A glutamate on one helix of the target, a DUF305 domain-containing protein from Geodermatophilaceae, stood out for its hydrogen bonds to the CDR2 backbone of the starting nanobody. All structures and changes in binding described here were predicted, not measured.

Target sequence: MILGDELRELPGPQHDGGPDTAADLRKMALHLETAAVLEMKARRTTDPAQVATLRRRAEQRRRQAARLRARLAASGAAVPGPVRSR

Starting nanobody: EVQLVESGGGLVQPGGSLRLSCAASGFLFLFYAMSWVRQAPGKGLEWVATILELTGFTDYVDSVKGRFTISRDNAKKSLYLQMNSLRAEDTAVYYCAKGDIFFGYYAFDYRGQGTLVTVSS

Predicted starting complex, target first:
């Protein structure tokens, strides 16, 4: 997966961007994708208890992604941010 | 700036096949669900298919399951739709759409200009 060129658009401190940074970016993206799948399943489910469970699990994945985002930002990496509203 | 450029549409007979392509630029392709949506004459937008890169998850509207296949090539920042066994009801302008993976599977924040698919005898 190619993330490097788009992540270099922001100026920032010259930190070590070694393998831990790339691994964290990939983990962050995977958590966000998993949350999206859980939300899609929740939209197709009619049982309110199942909807609540699926959305709770999606939120847990988003929180995991947010922790990785914070670690990356603290290391000076440019990271994609969530789009909160339109 | 976000750009999505669709191609591959045309006139095809019922039962025929077409492959649509979409070239994307201006955003971190990995972080966004990519979708095909379509608009038949005089109708609203209909979601057709979505693909996620890392999980490999795909989903389709029921009317195209088994006939259409969505795929993506992240190195080329490209999205594809292979359409087989086309029907007159598939006639529409097809749009490549960039979704917001953070807030919804079917929420689109950008789409291209579209490519016309006409299925007619």
């Amino acid at each position: 997966m190619i993330l490097g060129d788009e992540l270099r658009e922001l100026p920032g401190p010259q930190h070590d961007g070694g393998p831990d940074t790339a691994a964290d970016l990939r983990k962050m993206a995977l958590h966000l994708e998993t949350a999206a799948v859980l939300e899609m399943k929740a939209r197709r489910t009619t049982d309110p208890a199942q909807v609540a469970t699926l959305r709770r699990r999606a939120e847990q994945r988003r929180r995991q992604a947010a922790r990785l985002r914070a670690r990356l930002a603290a290391s000076g990496a440019a990271v994609p941010g969530p789009v909160r509203s339109r | 700036e976000v750009q999505l450029v669709e191609s591959g549409g045309g006139l095809v007979q019922p039962g025929g096949s077409l492959r649509l392509s979409c070239a994307a630029s201006g955003f971190l392709f990995l972080f966004y669900a990519m979708s095909w949506v379509r608009q038949a004459p005089g109708k609203g937008l209909e979601w057709v298919a979505t693909i996620l890169e890392l999980t490999g998850f795909t989903d389709y509207v029921d009317s195209v399951k088994g006939r259409f296949t969505i795929s993506r090539d992240n190195a080329k920042k490209s999205l594809y739709l292979q359409m087989n066994s086309l029907r007159a009801e598939d006639t529409a302008v097809y749009y490549c759409a960039k979704g917001d993976i953070f807030f919804g599977y079917y929420a689109f924040d950008y789409r291209g200009q579209g490519t016309l698919v006409t299925v007619s005898s």

Numbering is sequential along each chain, making that glutamate target E33. Each candidate carried nanobody mutations and was compared with the parent sequence, the best design up to that point.

## Candidate 1: L52N and E53H

In CDR2, L52 lay against target E33, to which the E53 backbone hydrogen-bonded. If L52N and E53H were made, the nanobody was predicted to bind far worse. No reliable pose emerged, so contacts could not explain the loss or assign it to either mutation.

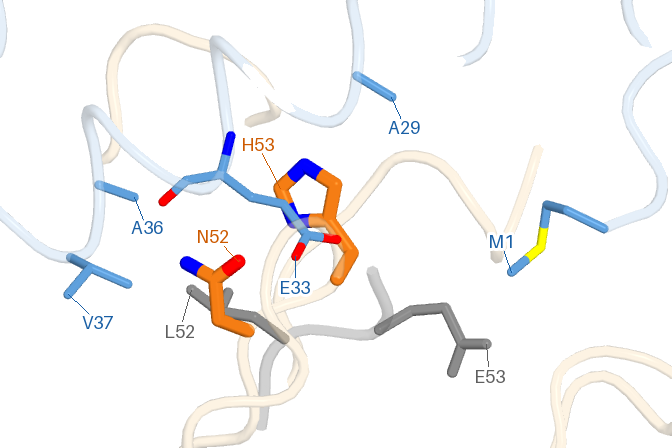
L52N and E53H overlaid on the parent pose near target E33, with old side chains gray, new ones orange and target residues blue. Throughout, dashed lines are the polar contacts of just the one model drawn; the text follows the consensus of the predictions, so the two can differ.

## Candidate 2: E53D and F102H

E53 bonded through its backbone to target E33, while F102 in CDR3 touched target L32, G81 and P82. Relative to the parent sequence, E53D with F102H seemed to leave predicted complex formation about the same. In a shifted pose, D53 kept the backbone bond but brought like charge near E33. H102 touched L32 and hydrogen-bonded to target R69, possibly offsetting the lost loop contacts.

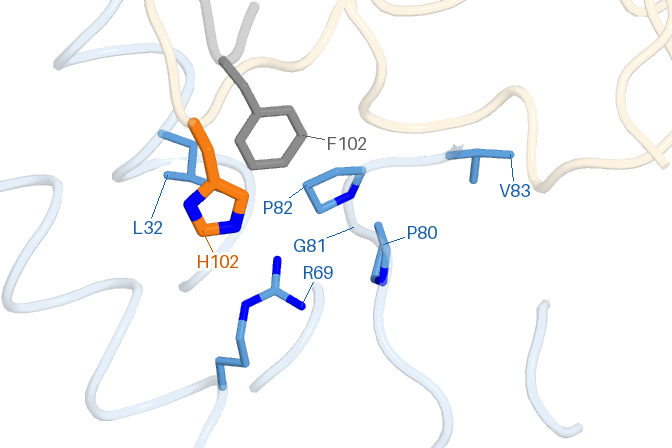
F102H beside target L32, R69 and P82.

## Candidate 3: F57W and F103W

F57 in CDR2 covered target V37 and M40, and F103 in CDR3 touched target V83. When F57W and F103W were modeled, complex stability was essentially unaffected. The pose shifted, with W57 keeping the same partners and W103 moving to target P82, so the larger rings apparently added little.

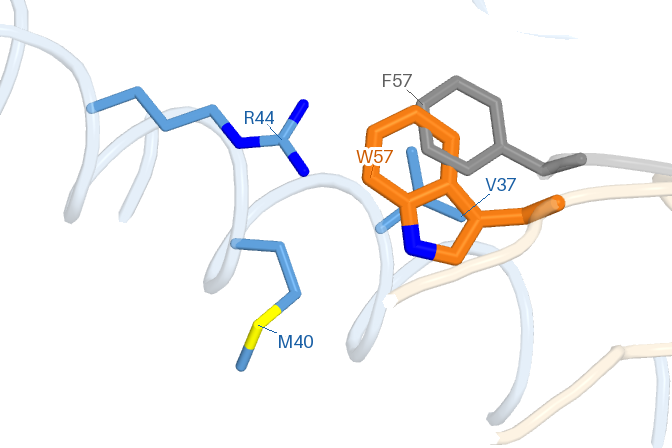
F57W beside target V37, M40 and R44.

## Candidate 4: Y105P

Y105 in CDR3 rested on target M40. Given Y105P, the model expected greatly improved binding, and the mutation was carried forward. P105 contacted target A36 as well as M40. The nanobody shifted, bringing its T50 to M40 and its Y60 backbone and D62 to target R44. The compact, rigid proline probably let the loop sit closer to the helix.

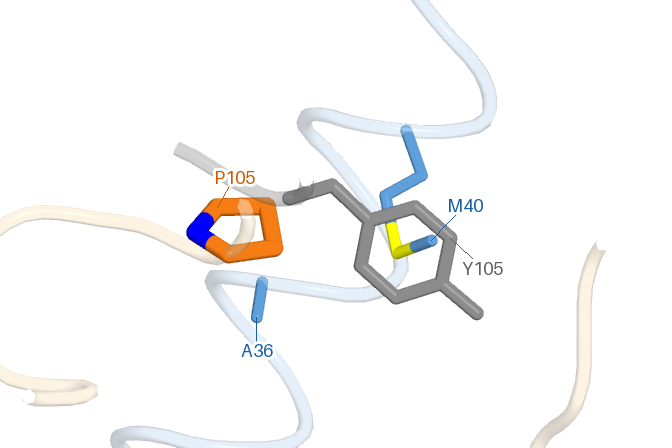
Y105P beside target A36 and M40.

## Candidate 5: L30R and F102S

L30 in CDR1 touched target A29, while F102 spanned target M28, L32 and P80 through P82. With L30R and F102S, binding was expected to decrease relative to the parent sequence. In a shifted pose, R30 had no stable partner, S102 retained only L32, and nanobody F31 traded its contacts for target R26. Loss of nonpolar surface was a plausible cause.

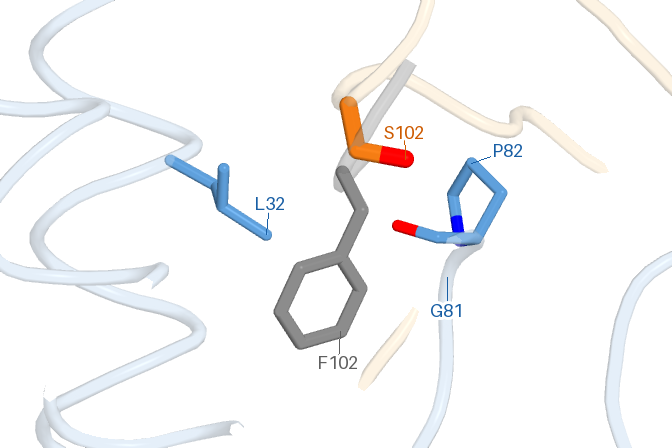
F102S near target L32, G81 and P82, with the parent overlaid on the new pose.

## Candidate 6: I101L and F102W

I101 in CDR3 touched target L32 and A36, and F102 bridged target M28, L32 and the P80 to P82 loop. Carrying I101L and F102W, the nanobody improved in predicted binding and became the parent sequence. L101 met target L32 and E33, while W102 extended to target A65, A66 and R69. The broad indole likely helped by reaching another helix, although neither mutation was tested alone.

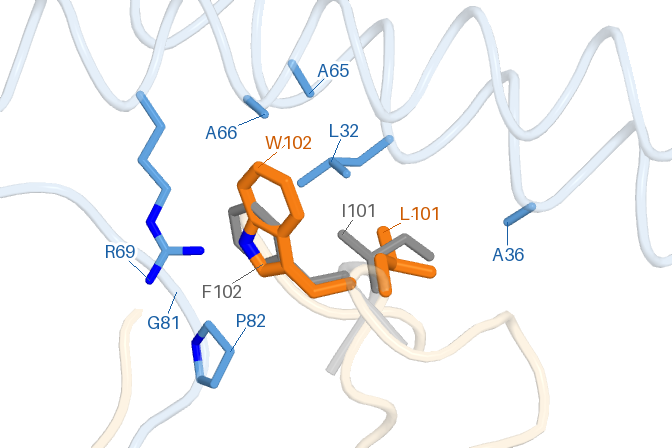
I101L and F102W near target L32, A65, A66 and R69, with the parent overlaid on the new pose.

## Candidate 7: F31V and P105N

F31 in CDR1 contacted target L25, A29 and P80, and P105 sat against target A36, E39 and M40. If F31V and P105N were made, far weaker binding was predicted. V31 made no lasting contact and N105 only grazed target R43, suggesting that nonpolar packing had been lost at both sites.

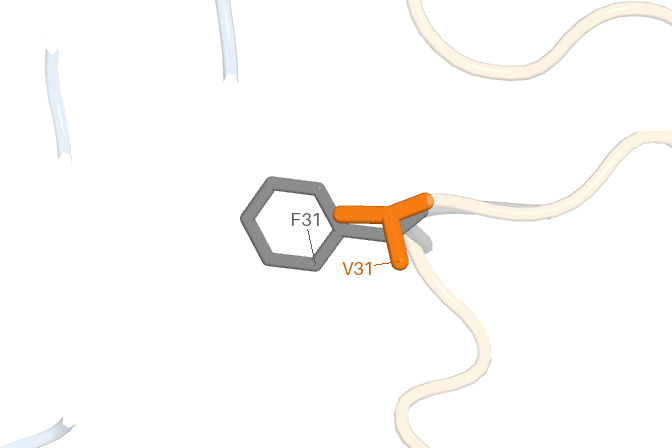
F31V with the parent overlaid on the new pose and no target residue close enough to draw.

## Candidate 8: W102Y and Y106D

W102 lay among target M28, L32, A65, A66, R69, G81 and P82, while Y106 in CDR3 touched target M40 and R43. Relative to the parent sequence, W102Y with Y106D seemed to disfavor modeled complex formation. Y102 kept only L32 and P82. D106 left M40 and formed a salt bridge with R43, which apparently did not repay the lost packing.

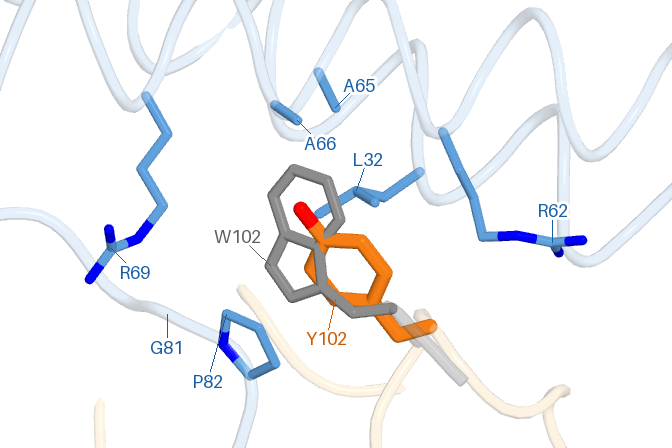
W102Y among target L32, A65, R69 and P82.

## Candidate 9: E53F and D59S

The E53 backbone bonded to target E33, while D59 in CDR2 touched target M40 and paired with target R44. When E53F and D59S were modeled, the complex was about as stable as before. F53 kept the backbone bond and rested on target A29 and E33, whereas S59 lost the salt bridge. The effects may have been small or may have cancelled.

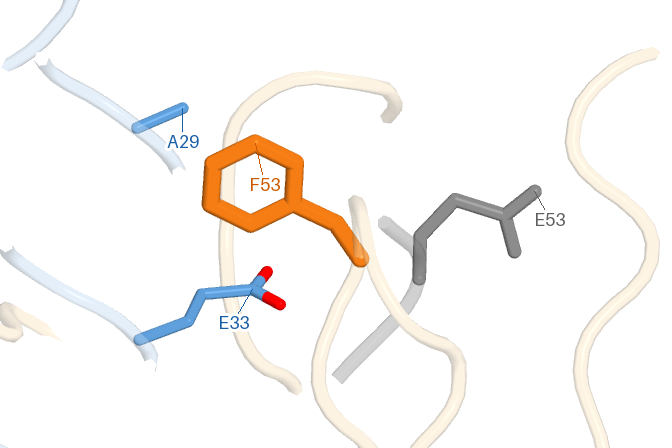
E53F near target A29 and E33, with the parent overlaid on the new pose.

## Candidate 10: Y110W

Y110 in CDR3 had no consistent target partner. Given Y110W, the model expected essentially unaltered binding. W110 found no partner either, suggesting a position outside the interface.

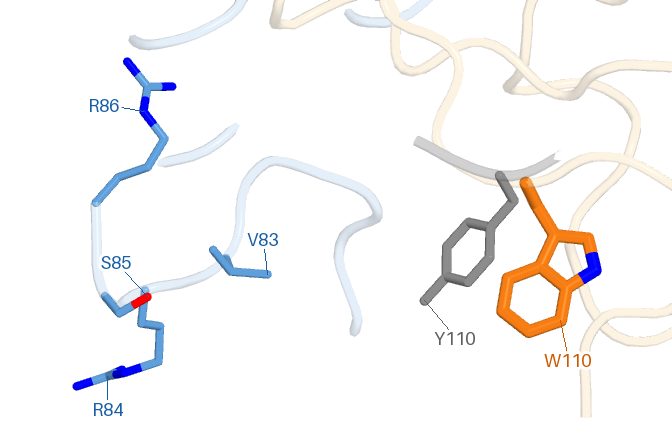
Y110W with target V83 through R86.

## Candidate 11: F57L and D100Q

F57 covered target V37 and M40, and D100 in CDR3 touched target P82. With F57L and D100Q, binding was expected to stay roughly level with the parent sequence. L57 kept only V37, and Q100 hydrogen-bonded to the backbone of target V83. An aromatic ring at position 57 thus appeared dispensable.

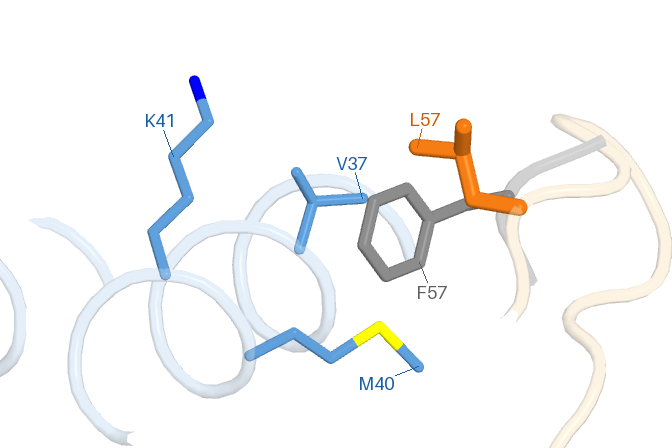
F57L beside target V37, M40 and K41.

## Candidate 12: Y32H and D59N

Y32 in CDR1 hydrogen-bonded to the backbone of target G81, and D59 engaged target M40 and R44. Carrying Y32H and D59N, the nanobody was impaired in predicted binding. H32 lost its contact, and N59 offered only a hydrogen bond to R44, which also parted from nanobody Y60 and D62. Since D59S had been tolerated alongside E53F, the lost charge may not have been the main cause.

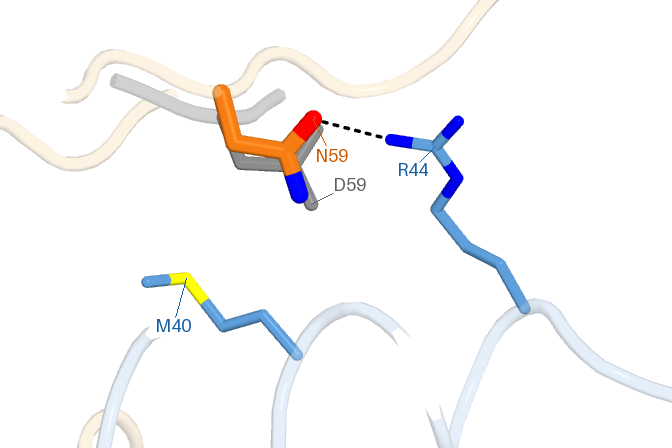
D59N beside target M40 and R44.

## Candidate 13: E53G and F57I

E53 met target E33 through its backbone, and F57 lay over target V37 and M40. If E53G and F57I were made, the nanobody was predicted to bind better, and both were retained. G53 preserved the bond, I57 touched V37, and nanobody L52 gained target A36 and M40, although Y60 and D62 released target R44. Removing an acid near E33 and loosening the backbone may have helped CDR2 settle, but the mutations were not separated.

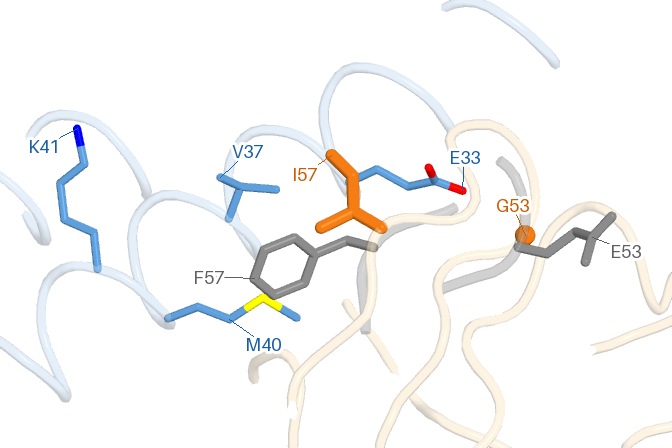
E53G and F57I beside target E33, V37 and M40.

## Candidate 14: F27Y and L30I

In CDR1, F27 only brushed target E6, and L30 by then had no stable contact. F27Y with L30I seemed to leave predicted complex formation largely unaffected. Y27 had no steady partner and I30 merely grazed target E33, consistent with peripheral positions.

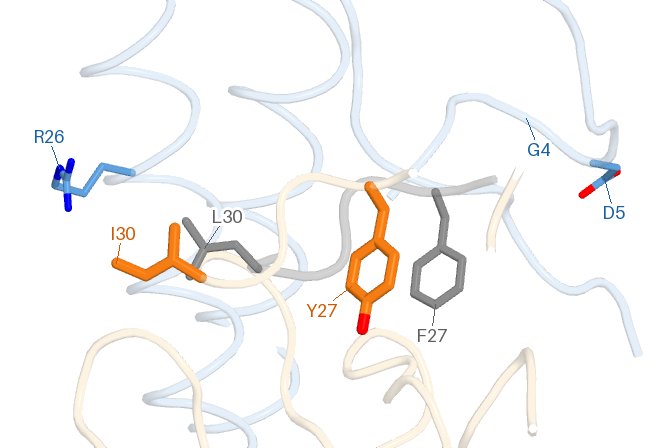
F27Y and L30I with target G4, D5 and R26.

## Candidate 15: F108M and D109H

In CDR3, F108 skimmed target R86, and D109 made no lasting contact. When F108M and D109H were modeled, complex stability hardly changed. M108 lacked a partner, and H109 touched target V83, a loop contact that apparently contributed little.

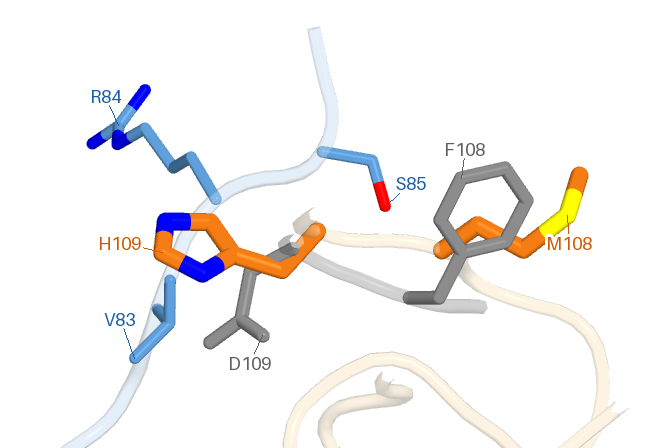
F108M and D109H with target V83, R84 and S85.

## Candidate 16: L101Q and P105S

L101 lay against target L32 and E33, and P105 against target A36, E39 and M40. With L101Q and P105S, binding was expected to fall sharply. The pose shifted, leaving Q101 disengaged and S105 scarcely reaching A36. Polar side chains probably suited this largely nonpolar helix face poorly.

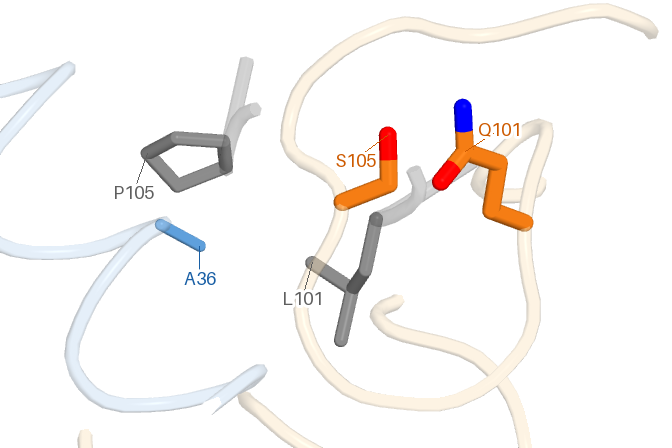
L101Q and P105S with target A36, and the parent overlaid on the new pose.

## Candidate 17: G53E and L101F

The G53 backbone bonded to target E33, and L101 touched target L32 and E33. Given G53E and L101F, the model expected greatly diminished binding. E53 lost the backbone bond and placed negative charge near E33, while F101 added target A36. Repulsion, crowding by the ring, or both may have been responsible.

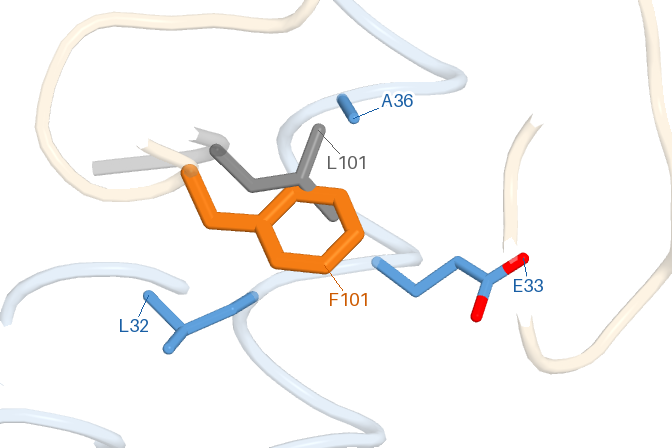
L101F beside target L32, E33 and A36.

## Final design and site preferences

Candidate 13 was the best overall. It combined E53G, F57I, I101L, F102W and Y105P, had a confidently modeled interface, and was predicted to bind far better than the starting nanobody.

Final sequence: EVQLVESGGGLVQPGGSLRLSCAASGFLFLFYAMSWVRQAPGKGLEWVATILGLTGITDYVDSVKGRFTISRDNAKKSLYLQMNSLRAEDTAVYYCAKGDLWFGPYAFDYRGQGTLVTVSS

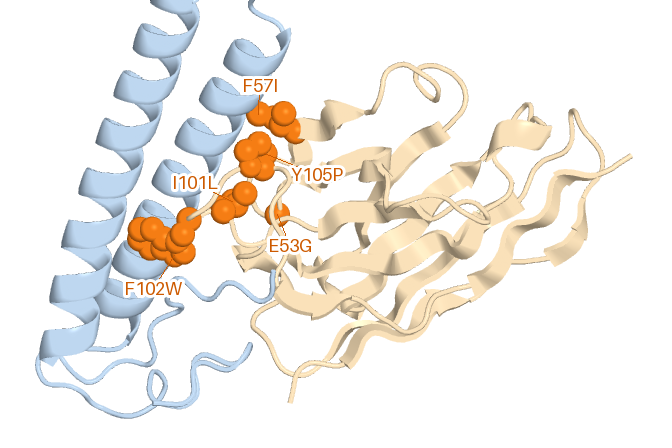
The final complex, with the target pale blue, the nanobody pale orange and side chains differing from the start as orange spheres.

The predictions favored a nanobody that surrounded target E33 with hydrogen bonds from G53, L54 and T55, and covered the adjoining helix face with nonpolar F31, L52, L54, I57 and L101. Proline at 105, against target A36 and M40, had the clearest support, being the only gain isolated by a single mutation. Paired mutations pointed to tryptophan at 102, reaching from target L32 to R69, and to glycine at 53. Position 57 accepted several hydrophobic side chains, and D59 paired with target R44 without appearing indispensable. The predictions argued against combinations that placed polar residues at 52, 101 or 105, shrank the aromatics at 31 or 102, or restored glutamate at 53 alongside a bulkier residue at 101.